Student: The target is the bacterial ribosomal silencing factor RsfS: MEKIVFLGNAKFLSDQVKIQKIIKKLMDKKAKDIVIIDLRNFNHITDFFIICTCESSNHRKAVIESLEEEMKNLNISILFSDFNPLSQWNVLDLDDVIVHVFEEEARRFYDIEGLWSDAPQIKISENL

The starting binder is: NEEERLREVERLLKSREEVDEKLESRLRRIISELPDGNPEDVQAFIEYMEFMRRRFQRRIEKALQ

Backbone model:
Amino acid sequence: MEKIVFLGNAKFLSDQVKIQKIIKKLMDKKAKDIVIIDLRNFNHITDFFIICTCESSNHRKAVIESLEEEMKNLNISILFSDFNPLSQWNVLDLDDVIVHVFEEEARRFYDIEGLWSDAPQIKISENL
Amino acid sequence: NEEERLREVERLLKSREEVDEKLESRLRRIISELPDGNPEDVQAFIEYMEFMRRRFQRRIEKALQ
């Protein structure tokens, strides 16, 4: 079981509860290689990306549906969701957090993490 | 005040330009792999670029309120 890695205490935002619930759900659904990219100092379009890997289209569907259900139960707006069973990459826009759900080959291919290599990145299976 | 709103819009426009450059560079790499790749990978990345531009547009509109 991978250890949960939390954001440093001096850098916590009002988003930390939302992020923690997303990470817990991803781990409960067995998504792997969970990474948080901290975009707050870049002042772009969002505060955080959360990126993870699933093993199949069915696994991605299950993860996305579970996240959507939990966000609805928490009254958190979903601005965009793009599930396509033929794709290996889905995006869930939760406004201040954007979740990317990949299969492994697509994750390596699109390399979103490399595009944002300037930003702090936190791997969830590591201690702070 | 209107001056602060305009400064925020300028920051967003500069950020959009920087993000667009990153995404375009990646798109060119993806296109260069097409002889052996899947055209749907190019389309998926273009759709992601459109998603990112729509998010910038929403932020700009909000800053102008």

Where do they meet?

Tutor: Two binder helices cover the target's strand residues Phe80, Trp89, Val91 and Asp93, its helical residues Phe109, Tyr110, Leu115 and Trp116, and a loop around Ile45. All structures and outcomes here are computed, not measured, so real binding may differ.

Student: What happens with isoleucine in place of the binder's Phe51?

Tutor: Predicted binding is greatly reduced. The ring lies against the target's Phe80, Val91, Asp93 and Ile98, whereas the mutant has no reliable placement. A smaller, branched side chain probably cannot cover that patch.

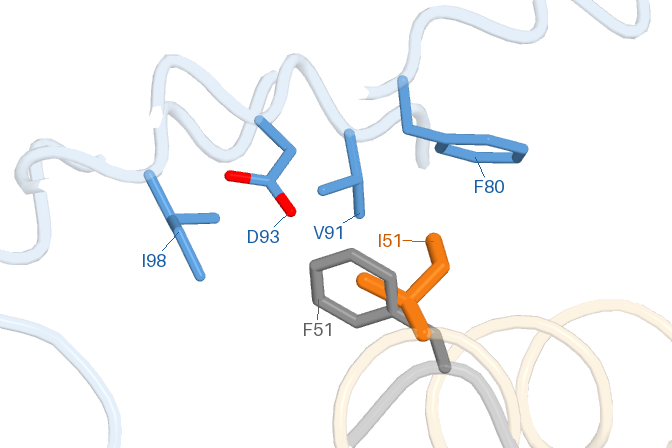
Isoleucine in place of Phe51 (old side chain gray, new orange), with target Phe80, Val91, Asp93 and Ile98 in blue. Each close-up shows one of several predicted models, with close polar atoms joined by dashes; the text counts only contacts that most of the models share.

Student: And lysine in place of Arg29?

Tutor: Predicted binding is essentially unchanged. Lysine gives up a hydrogen bond to the target's Phe109 backbone, while binder Arg59 gains a salt bridge to target Asp96. We keep arginine.

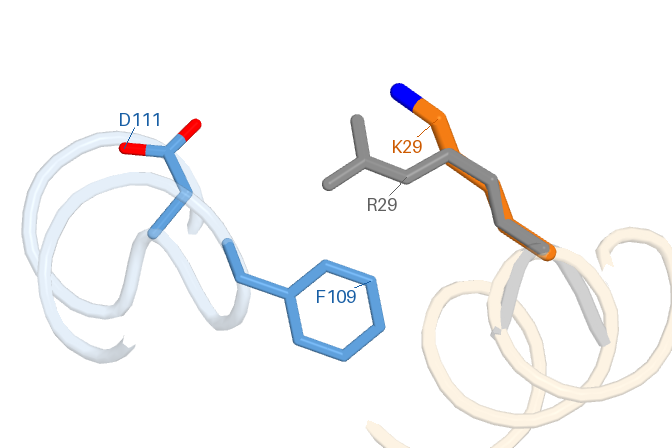
Lysine in place of Arg29, near target Phe109 and Asp111.

Student: Leucine in place of Ile30, with alanine in place of Tyr48?

Tutor: Predicted binding is sharply reduced, and the pose becomes uncertain. Ile30 contacts the target's Phe109 and Tyr110; Tyr48 covers its Trp89, Val91, His100 and Ile112. Losing the ring seems costlier, but this pair cannot establish that.

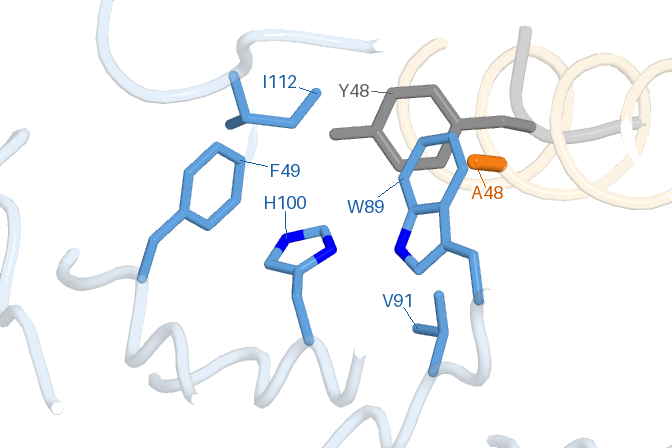
Alanine in place of Tyr48, near target Trp89, Val91 and His100.

Student: Lysine in place of Arg59?

Tutor: Predicted binding holds steady. Lysine still rests on the target's Ile45 but loses the hydrogen bond to its backbone, which appears dispensable. Arginine stays.

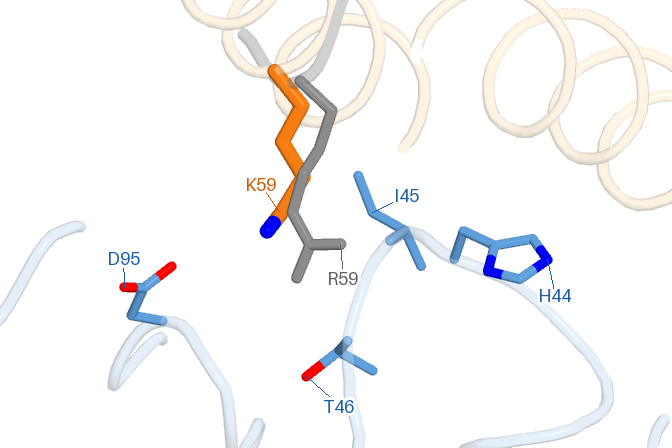
Lysine in place of Arg59, beside target Ile45.

Student: Threonine in place of Leu12, plus leucine in place of Phe51?

Tutor: Predicted binding is much reduced, with no dependable pose. Leu12 only grazes the target's His44, so suspicion falls on again losing the ring at 51, though either change could contribute.

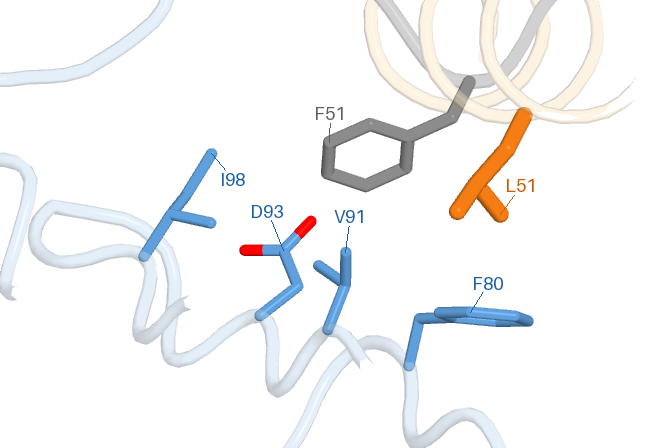
Leucine in place of Phe51, near target Phe80, Val91 and Ile98.

Student: Methionine in place of Glu8?

Tutor: It makes little difference to predicted binding. Neither side chain keeps contact with the target, and the change is dropped.

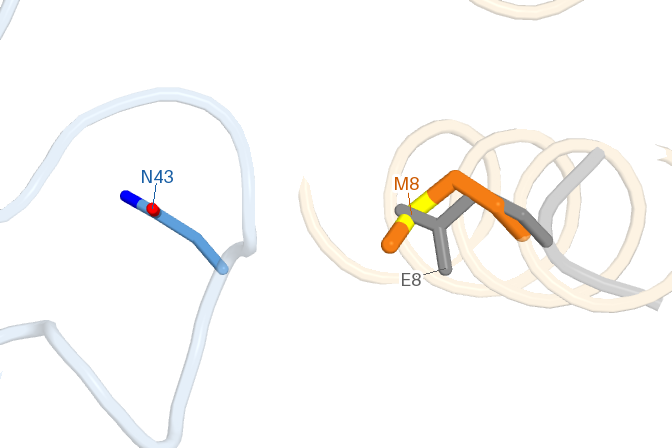
Methionine in place of Glu8, with target Asn43.

Student: Phenylalanine in place of Leu12, and valine in place of Ile30?

Tutor: Predicted binding is heavily reduced, and the binder finds no convincing position. Shorter valine may underfill the space by the target's Phe109 and Tyr110, or phenylalanine may crowd its His44.

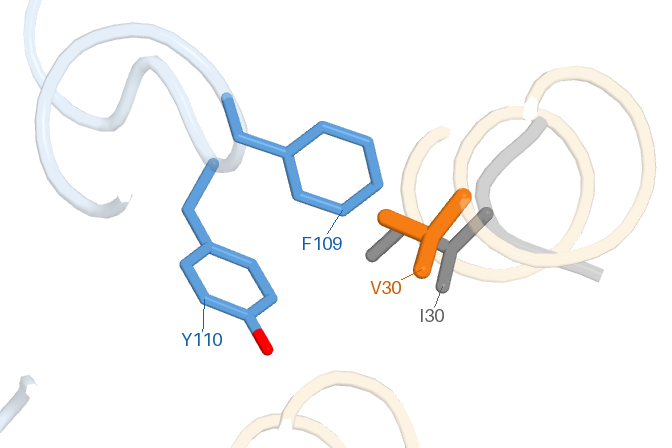
Valine in place of Ile30, beside target Phe109 and Tyr110.

Student: Asparagine in place of Arg26, with tyrosine in place of Phe51?

Tutor: Predicted binding is improved, and this becomes the working design. Tyrosine keeps a ring on the target's Phe80 and Val91 and adds a hydrogen bond to its Asp93. Asparagine loses arginine's salt bridge to target Asp111 but still bonds to the Tyr110 backbone and touches Leu115. Binder Arg29 now reaches that backbone too. Neither change can take sole credit.

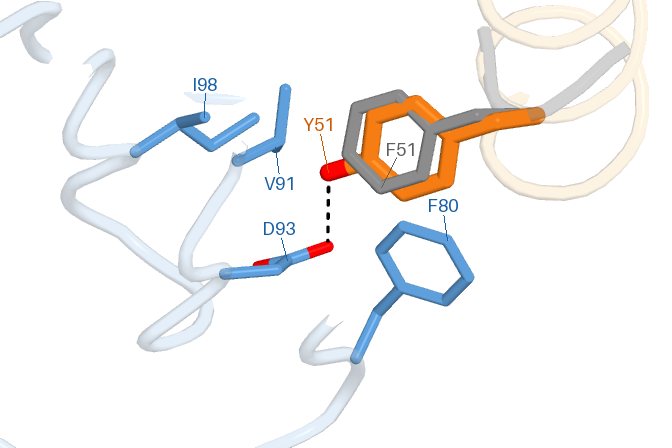
Tyrosine in place of Phe51, near target Phe80, Val91 and Asp93.

Student: Next, tyrosine in place of Arg11?

Tutor: Predicted binding stays about level. Arginine's contact with the target's Asn43 disappears, apparently at little cost. The working design stands.

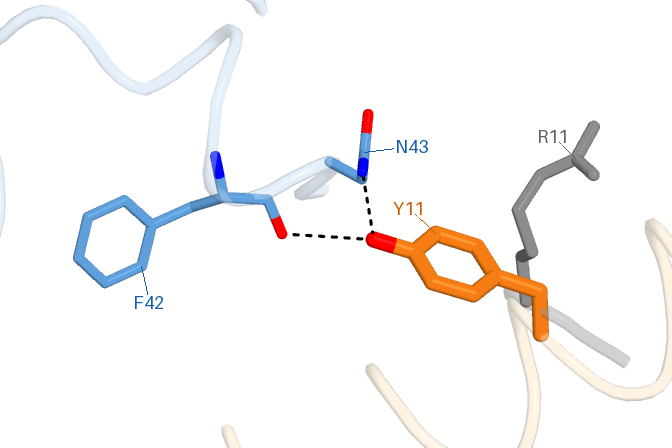
Tyrosine in place of Arg11, near target Phe42 and Asn43.

Student: Isoleucine in place of Ala44, and valine in place of Phe45?

Tutor: Predicted binding is reduced. Isoleucine reaches the target's Phe83, Ser87, Trp89 and Tyr110, far more than alanine does, but valine retains only Tyr110, losing phenylalanine's contact with Trp89. The added packing may not repay the lost ring.

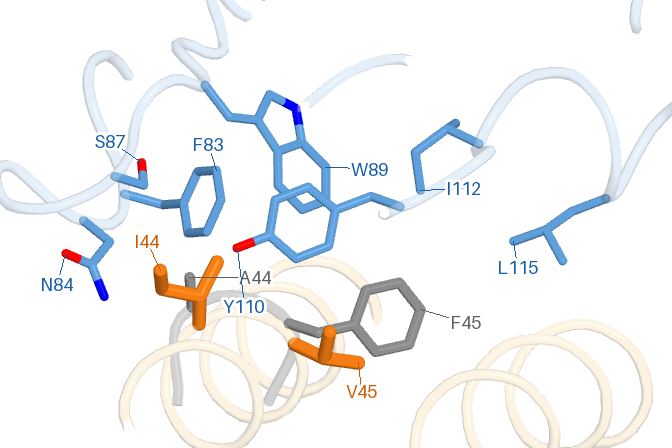
Isoleucine and valine in place of Ala44 and Phe45, near target Trp89 and Tyr110.

Student: Valine in place of Asp41?

Tutor: Predicted binding barely moves. Valine adds packing against the target's Tyr110 and preserves both the Phe109 contact and the hydrogen bond from the binder's backbone, which needs no particular side chain. We retain aspartate.

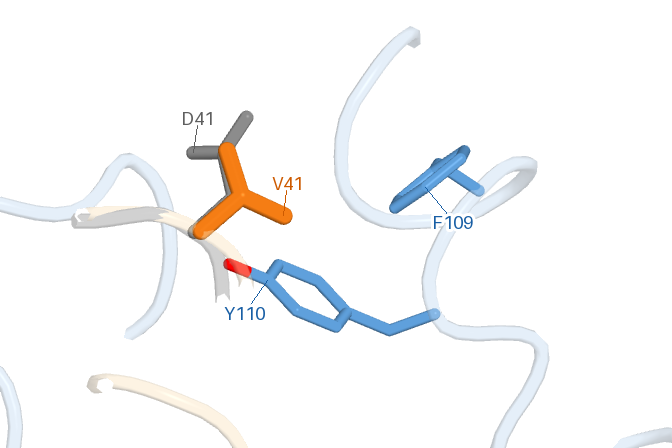
Valine in place of Asp41, beside target Phe109 and Tyr110.

Student: Threonine in place of Arg29?

Tutor: Predicted binding is greatly reduced. Arginine's hydrogen bonds to the target's Phe109 and Tyr110 backbone vanish. Yet lysine also lost contact, harmlessly, in the starting design, so lost bonds may not explain everything. Threonine's shortness or poorer fit in a helix could matter.

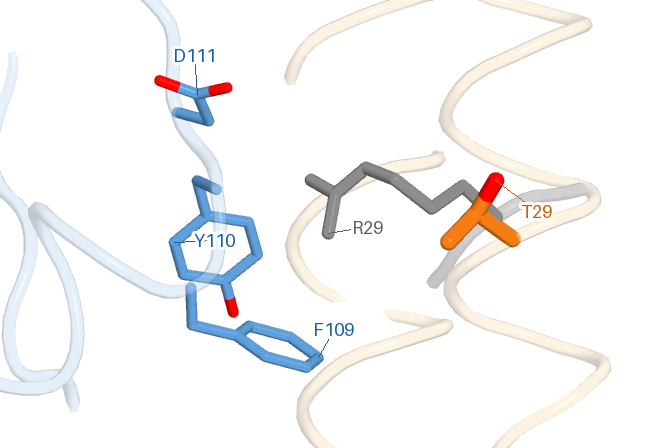
Threonine in place of Arg29, near target Phe109 and Tyr110.

Student: Arginine in place of Lys22?

Tutor: This time predicted binding is improved, and arginine joins the working design. Both residues bond to the target's Leu115 backbone, lie on Trp116 and pair with Asp118, so those contacts don't explain the gain. Arginine's flat, charged tip may suit tryptophan better, and binder Val19 and Met52 now touch target His44.

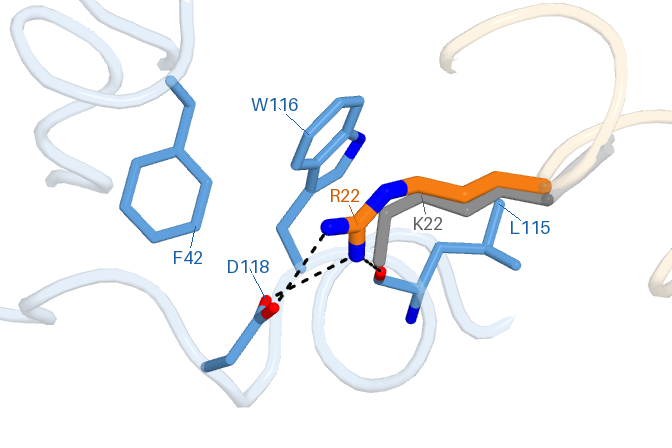
Arginine in place of Lys22, near target Leu115, Trp116 and Asp118.

Student: Leucine in place of Asn26?

Tutor: Predicted binding is reduced. Leucine packs against the target's Tyr110 and Leu115 but cannot hydrogen-bond to the Tyr110 backbone, as both asparagine and arginine do. That suggests this spot wants a donor.

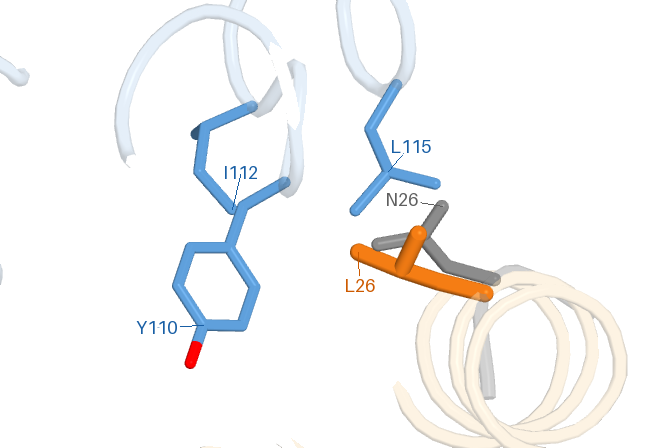
Leucine in place of Asn26, near target Tyr110 and Leu115.

Student: Glutamine in place of Tyr48, with histidine in place of Tyr51?

Tutor: The pair leaves predicted binding much reduced. Glutamine keeps the target's Trp89 and Val91 but loses His100; histidine keeps Phe80 and the Asp93 hydrogen bond but loses Val91. Smaller, more polar side chains probably cover this largely hydrophobic face poorly.

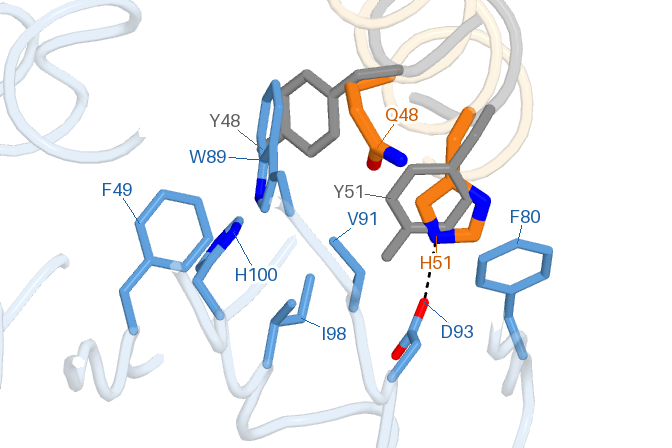
Glutamine and histidine in place of Tyr48 and Tyr51, near target Val91, Asp93 and His100.

Student: Leucine in place of Glu18, and aspartate in place of Leu23?

Tutor: Predicted binding is severely reduced, with no trustworthy pose. The originals only brush the target's Phe42 and Leu115, respectively, so contacts explain little. A charge at 23 might disturb packing between the binder's helices.

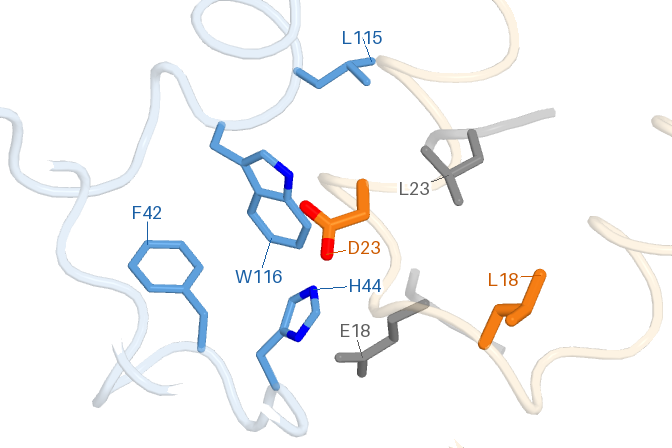
Leucine and aspartate in place of Glu18 and Leu23, laid onto the earlier pose near target Phe42 and Leu115.

Student: Methionine in place of Glu40, and proline in place of Ala44?

Tutor: Predicted binding is roughly unchanged. Unlike glutamate, methionine reaches the target's Glu105, Ala106 and Phe109, and proline settles against its Tyr110. Losses elsewhere, including binder Tyr51's contact with target Val91, may offset this. Neither change is kept.

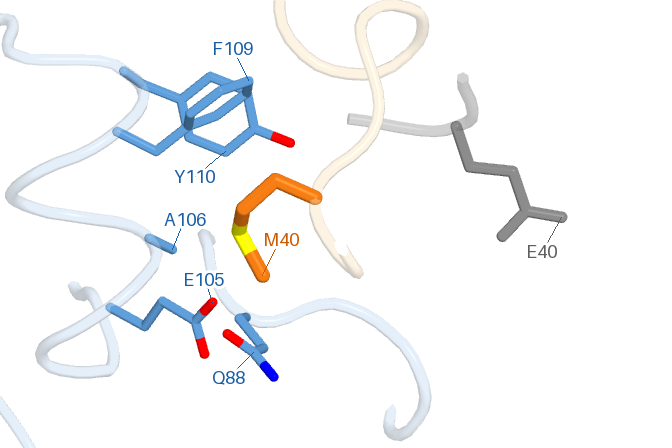
Methionine in place of Glu40, with the old binder laid onto the new pose, near target Glu105, Ala106 and Phe109.

Student: Leucine in place of Ile30, on its own?

Tutor: Predicted binding remains much the same. Leucine covers the target's Phe109 and Tyr110 as isoleucine does, and isoleucine stays. This points to alanine at 48 as the problem in the earlier pair, although the surrounding design differs.

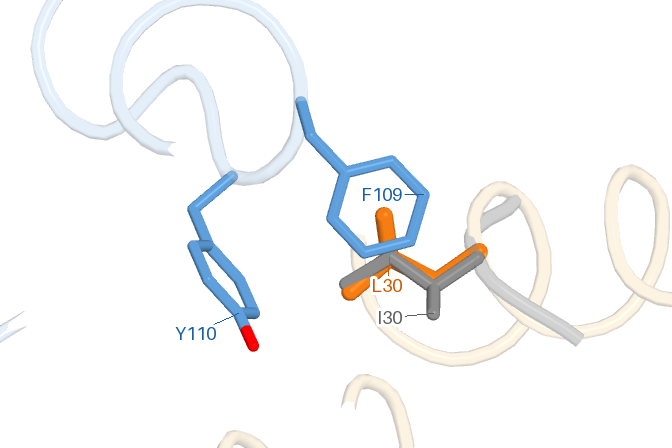
Leucine in place of Ile30, beside target Phe109 and Tyr110.

Student: Which design is best overall?

Tutor: The one carrying Arg22, Asn26 and Tyr51, whose predicted binding is greatly improved over the start: NEEERLREVERLLKSREEVDERLESNLRRIISELPDGNPEDVQAFIEYMEYMRRRFQRRIEKALQ

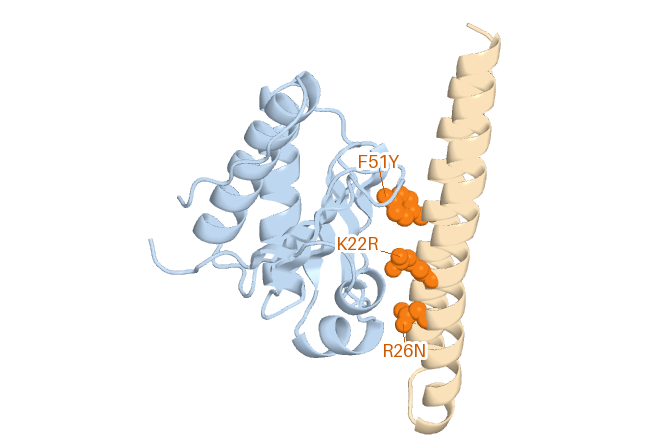
The final complex, target pale blue and binder pale orange, with side chains that differ from the start as orange spheres.

Student: So what does this target want?

Tutor: The predictions favor large aromatic rings at binder positions 48 and 51, over the target's strands, and probably at 45, although only 51 is changed alone. Tyrosine at 51 can also bond to target Asp93. Binder Arg55, never varied, pairs with target Asp93 and Asp95.

Along the target's stretch from Phe109 to Asp118, they favor binder arginine at 22, a hydrogen-bond donor at 26, a long basic residue at 29, and isoleucine or leucine at 30.

They argue against shrinking the rings, threonine at 29 and leucine at 26, and less certainly against disturbing Leu12 or Leu23. Extra hydrophobic contact around binder positions 40, 41 and 44 brings no predicted gain in these mutants.